Q: The target is small ribosomal subunit protein bS6 from the Patescibacteria group, or possibly one domain of it.

Target sequence: MSIYEFALVLREEAGKSEAELKKIAAEIVSKVKGKITSINSLGLKQLSYPVKKALKGWVLFMEIEAEGSEMKSLDRNLKINDQVLRNLIIKKE

Starting binder, 77 residues: GVKLEFIKSSSPEDLERAKEIANLLFEKAKKENIEAPISDIASALIYAYMGHVAAGLSPEESAEEGLERLKEILENQ

In silico complex, binder last:
Amino acid sequence: MSIYEFALVLREEAGKSEAELKKIAAEIVSKVKGKITSINSLGLKQLSYPVKKALKGWVLFMEIEAEGSEMKSLDRNLKINDQVLRNLIIKKE
Amino acid sequence: GVKLEFIKSSSPEDLERAKEIANLLFEKAKKENIEAPISDIASALIYAYMGHVAAGLSPEESAEEGLERLKEILENQ
Repeated sequence: MSIYEFALVLREEAGKSEAELKKIAAEIVSKVKGKITSINSLGLKQLSYPVKKALKGWVLFMEIEAEGSEMKSLDRNLKINDQVLRNLIIKKE
Repeated sequence: GVKLEFIKSSSPEDLERAKEIANLLFEKAKKENIEAPISDIASALIYAYMGHVAAGLSPEESAEEGLERLKEILENQ
């Protein structure tokens, strides 16, 4: 188990509330058997440049615990999820 | 080598921007003689990245916000 900082930008259409977006984040992390230890939302934000033709996105960042061996699967899952506009994963350890 | 070899993103463009911000943050911290564990730098970098994405800050501006966040983290320890 390692600790990661995880930033996630989701399509405006992914949900209607921060609670719904946090549930989506939790589902993404749970698919790789990870645990969210901290989660914050900045709400729906205007993006500094368009991403996949989207001008806005829900911005979340969190601390997660996950196995290092699951990071390739997490990366692939994020890449194929059409609700995900941007992401960044940084190992804290 | 890159100090944050454990940075991952599904977008090559986002990864390049994050690495640019990280390098600027490290240079600014070094210039002020700030030493911090990699875990605190990672927390500051995520914050800096959010400034770039959500507030339209340039990489330089984002790194400055990241440095201020890093100082806050260190002061609360």

How does this binder sit?

A: Every structure and outcome here is computed, and none has been tested experimentally. The binder's first strand pairs with the target strand around I89. Its second helix lies across the target's sheet, covering A7, L88 and I90 and reaching the loop at S48. From its first helix, D14 forms a salt bridge with target R86. This design is the current lead, and each mutant is built on the lead and compared with it.

Q: What's the likely effect of S39D in the binder?

A: Likely a loss in binding, so it is dropped. S39, in the second helix, rests against target K92 and shares a backbone hydrogen bond with it. Aspartate keeps the touch but loses that bond, and forms no salt bridge despite the opposite charges.

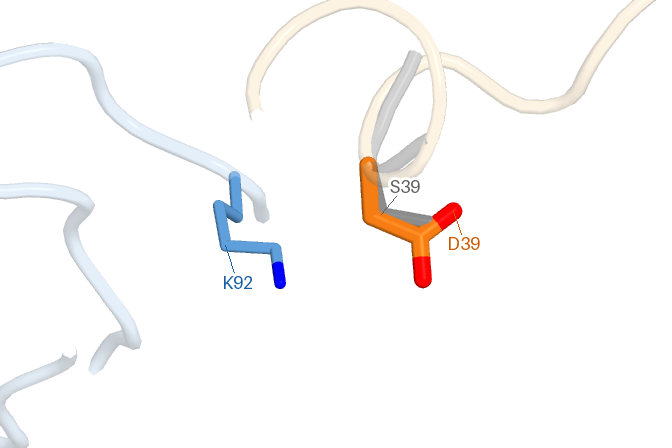
S39D beside target K92, with the old side chain gray, the new one orange and target residues blue. Throughout, dashed lines are the polar contacts of just the one model drawn; the description keeps to bonds found in a majority of the models.

Q: How does S39Q affect recognition of the target?

A: Recognition is predicted to suffer, and serine stays. Glutamine also touches target K92 without the backbone bond. Since a neutral and an acidic replacement behave alike, the difficulty may be their extra size.

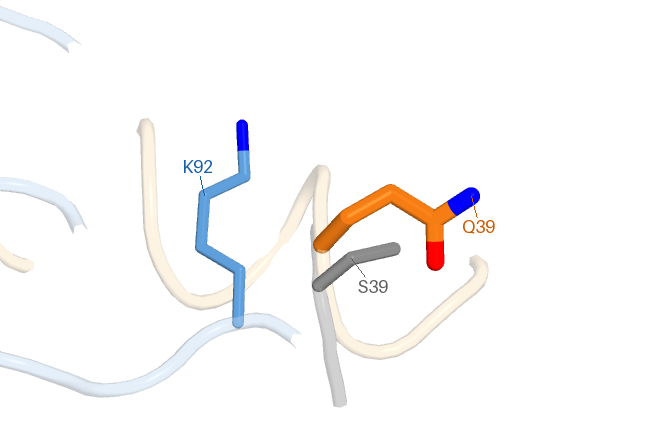
S39Q beside target K92.

Q: Which direction does binding move with S10N and V53K?

A: It is predicted to stay flat, and neither is kept. In the loop after the binder's strand, N10 gains hydrogen bonds to the backbone of target L85 and N87 but leaves K79. In the second helix, K53 bonds to target Y49, which binder R17 lets go of. It also puts a positive charge near target R86, where valine used to pack. Gains and costs may cancel.

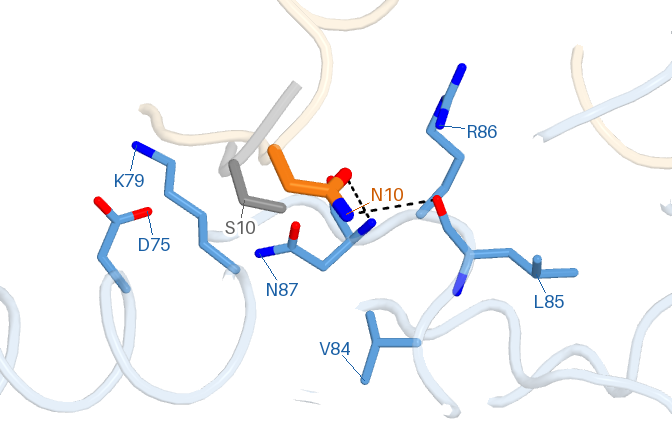
S10N among target K79, L85, R86 and N87.

Q: Is the mutant with S39L, A42W and A54H predicted to bind more strongly?

A: No, it appears to bind far more weakly and is discarded. In the lead, these second-helix residues lie against the target: S39 at K92, A42 at I90 and K92, and A54 at K45. Enlarging all three could crowd the helix off the sheet, but the mutant has no reliable modelled placement, so no single substitution can be blamed.

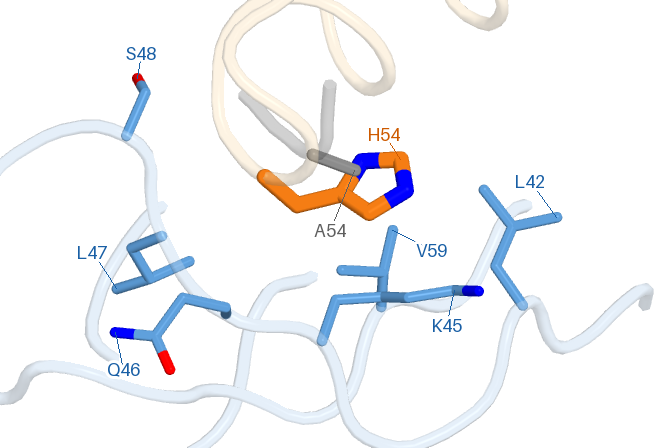
A54H near target K45, Q46, L47 and S48.

Q: What's the likely effect of M50F?

A: Likely no real change, so methionine stays. This second-helix position packs against target L42 and V59. Phenylalanine keeps both and adds K45, suggesting that the patch accepts another hydrophobic side chain without rewarding the ring.

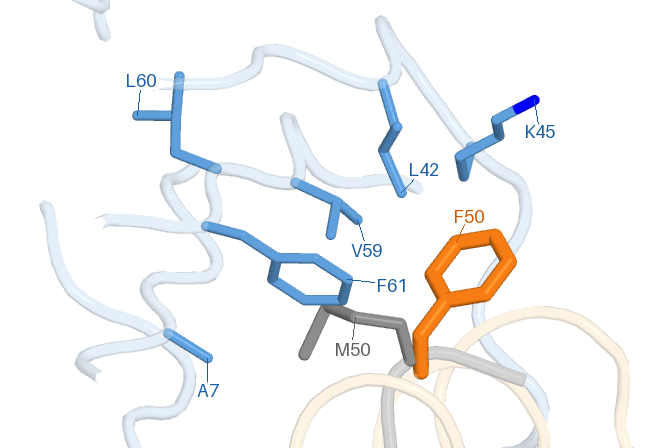
M50F near target L42, K45, V59 and F61.

Q: What do K8F, S10N and S43I do to recognition?

A: Predicted recognition suffers badly, and the lead is unchanged. In the lead, K8 pairs its backbone with target I89, S10 bonds to target N87, and S43 in the second helix bonds to target E5 and K92. Isoleucine lacks the hydroxyl for such bonds, and phenylalanine adds a bulky ring to the strand. Either could matter, but the prediction settles on no trustworthy arrangement to inspect.

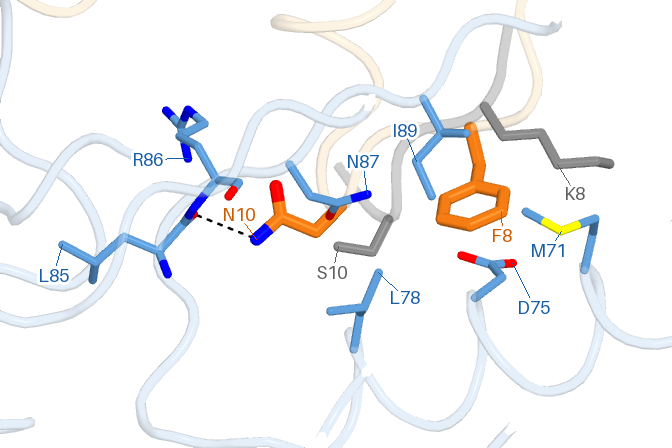
K8F and S10N near target D75, L78, N87 and I89.

Q: Which way does binding move with S39G, A42F and H52R?

A: Sharply downward in the prediction, so these are dropped too. It is unclear where this mutant would sit, or whether the backbone bond from binder position 52 to target S48 survives. Glycine can loosen a helix. This is also another poor result with a large aromatic replacing A42, hinting at little room beside target I90, though that substitution is never tested alone.

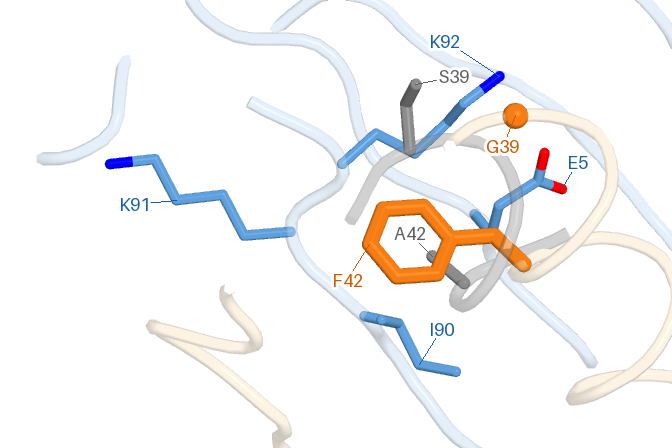
A42F and S39G near target E5, I90, K91 and K92.

Q: Is the K8S mutant predicted to bind more strongly?

A: Yes, it appears to bind far more strongly, and it becomes the current lead. Lysine offers only backbone pairing with target I89. Serine keeps that, nestles against target D75 and I89, and hydrogen-bonds to D75 and N87. The strand also resettles, with binder E5 replacing binder F6 as the backbone partner of target K91. A short polar side chain probably lets the strand sit snugly while satisfying nearby polar groups.

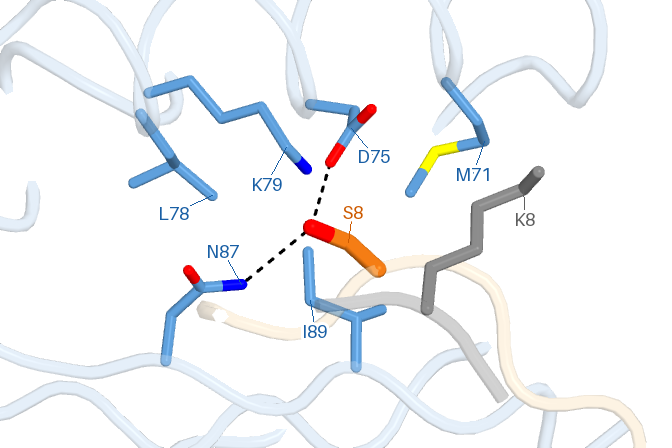
K8S near target D75, L78, N87 and I89.

Q: What's the likely effect of S9A, Y49W and M50L?

A: Likely a gain in binding, and all three enter the lead. Binder Y49, in the second helix, covers target A7 and L88; the broader tryptophan also reaches R86 and N87. L50 keeps methionine's present contacts with target A7, V59 and F61, and A9 keeps the strand's backbone bond to target K79. The wider coverage by tryptophan is a plausible cause, but its share cannot be separated from the others.

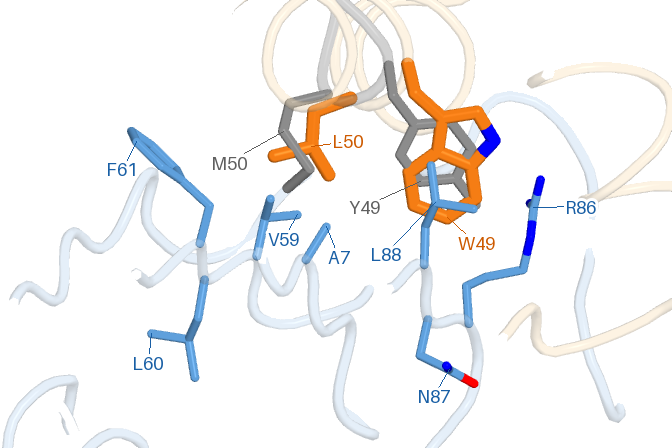
M50L and Y49W against target A7, V59, F61, R86, N87 and L88.

Q: How well is the target recognised with S8Y and W49F?

A: Far less well, according to the prediction, so S8 and W49 remain. Tyrosine reaches target M71 but gives up serine's hydrogen bonds to D75 and N87. Phenylalanine retains only target L88 from the patch that tryptophan covers. Polar anchoring and packing shrink together, and either loss could contribute.

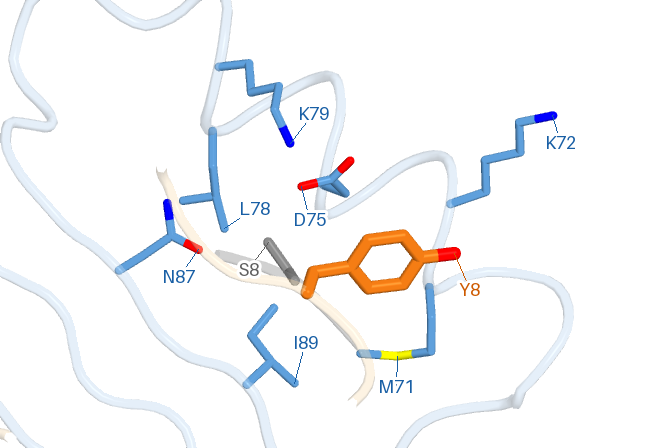
S8Y near target M71, D75, N87 and I89.

Q: Which direction does binding take with Y47R and A55G?

A: Upward, as modelled, and both are carried forward. Neither original second-helix residue touches the target consistently. R47 now lies against target F61, a reasonable partner for arginine's long chain and flat charged tip. G55 only grazes target S48, but neighbouring binder G56 gains a backbone hydrogen bond to it, perhaps because glycine lets the helix end adjust. Either substitution might account for the gain.

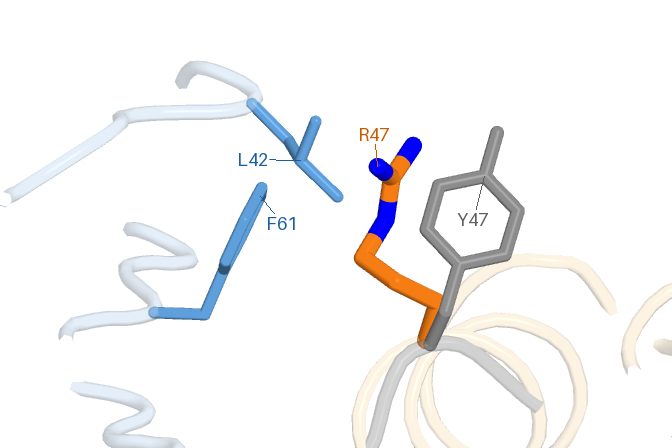
Y47R near target L42 and F61.

Q: Is the mutant with I7V and S43T predicted to bind more strongly?

A: No, it appears comparable, and neither is adopted. On the binder's strand, valine keeps isoleucine's packing with target Y4, M71 and I89 but loses K91. Threonine preserves serine's hydrogen bonds to target E5 and K92 and adds packing against E5.

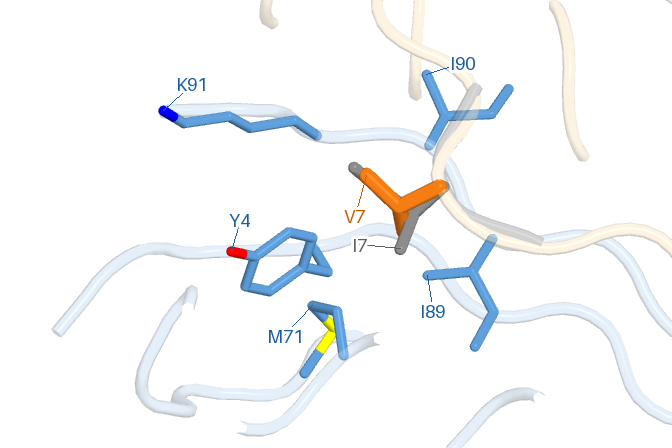
I7V near target Y4, M71, I89 and K91.

Q: What's the likely effect of I7V alone?

A: Likely no real change, and isoleucine stays. The contact with target K91 goes again, while the remaining packing and the backbone pairing with I89 hold. Isoleucine's extra carbon seems dispensable, and both side chains are branched in a way that suits strands.

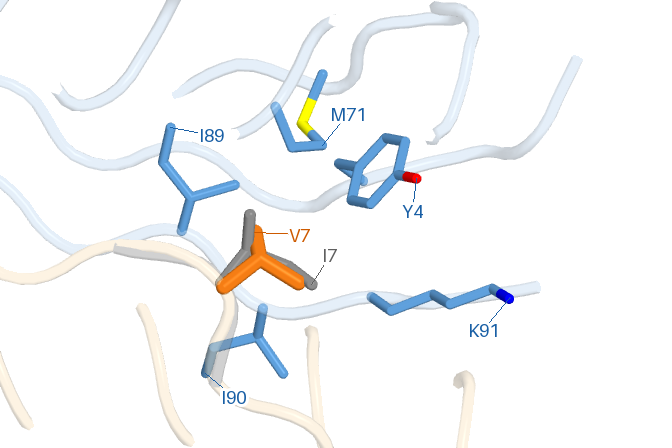
I7V alone, beside target Y4, M71, I89 and K91.

Q: What happens to recognition with I46A, H52Y and L57Y?

A: It is expected to suffer, so the current lead stands. Binder I46 sits mid-interface against target E5, A7, F61, L88 and I90, and alanine reaches only E5 and F61. Y52 keeps the backbone bond to target S48, though binder G56 loses its own. Loop position 57 has no lasting target contact either way. Hollowing out the hydrophobic centre is the likeliest explanation, but it is not isolated.

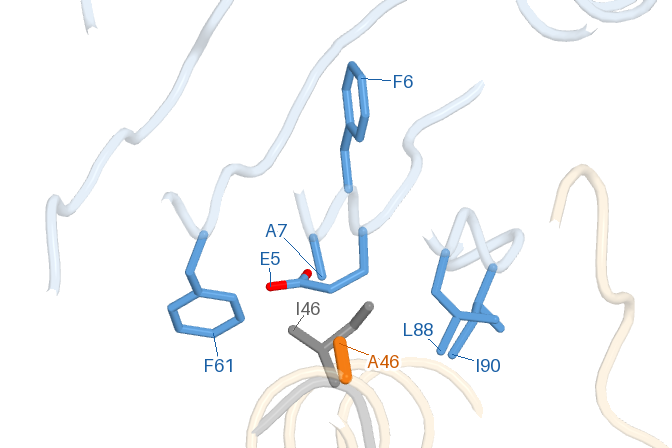
I46A over target E5, A7, F61, L88 and I90.

Q: Which direction does binding move with S8R?

A: Downward in the prediction, and serine is retained. Arginine forms a salt bridge with target D75, touches L78 and still bonds to N87. Nearby, however, binder I7 loses target M71, A9 loses its bond to K79, and W49 loses R86. The long side chain seems to unsettle its neighbours, which fits the poorer results with lysine and the aromatics here.

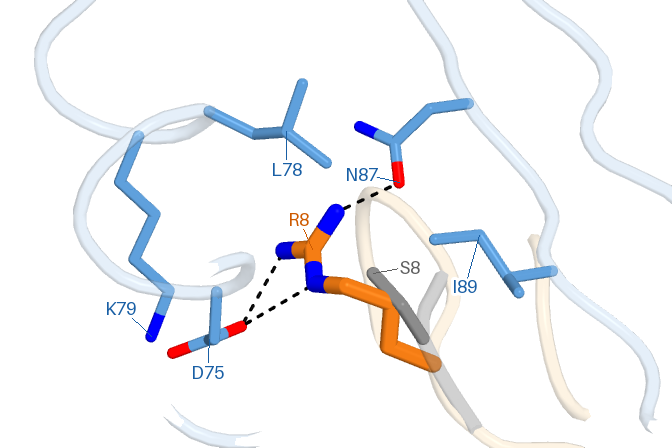
S8R near target D75, L78, K79 and N87.

Q: Is S43T alone predicted to bind more strongly?

A: No, it appears comparable and is not kept. Threonine's hydroxyl still bonds to target E5 and K92, and the added packing on E5 brings no evident benefit. The shared hydroxyl probably does the useful work.

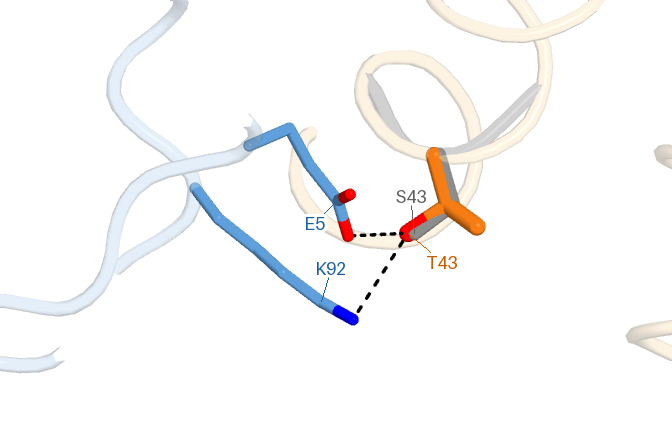
S43T beside target E5 and K92.

Q: Which design comes out best overall?

A: The one carrying K8S, S9A, Y47R, Y49W, M50L and A55G. It is predicted to bind far better than the start, with a confidently modelled interface.

Final sequence: GVKLEFISASSPEDLERAKEIANLLFEKAKKENIEAPISDIASALIRAWLGHVAGGLSPEESAEEGLERLKEILENQ

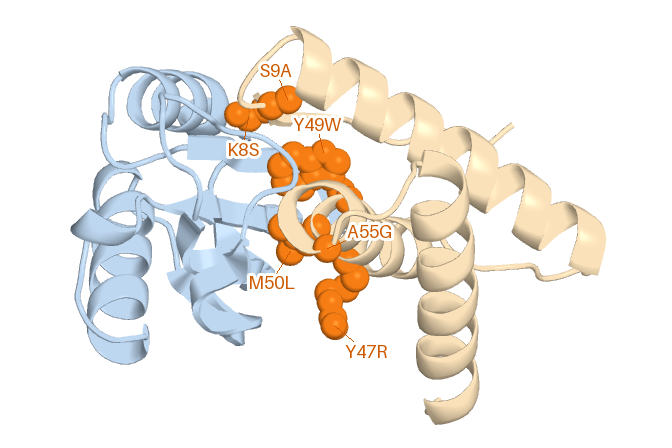
The final complex, with the target pale blue, the binder pale orange and side chains that differ from the start as orange spheres.

Q: What does this target want from a binder?

A: The predictions favor a closely paired strand beside target I89, with isoleucine or valine at binder position 7 and a small polar residue at 8. Serine there, bonding to target D75 and N87, gives the clearest single gain.

Over the sheet, they favor hydrophobic coverage from binder I46, W49 and L50, with R47 against target F61, although support for these comes from combined substitutions. Around that centre, the best design has serine at 43 between target E5 and K92, where threonine does equally well. It also keeps D14 paired with target R86, and has G55 beside the backbone bonds to target S48.

They disfavor long or bulky side chains at binder position 8, even one offering a salt bridge, and aspartate or glutamine at 39. More tentatively, they argue against aromatics at 42 and against shrinking 46 or 49.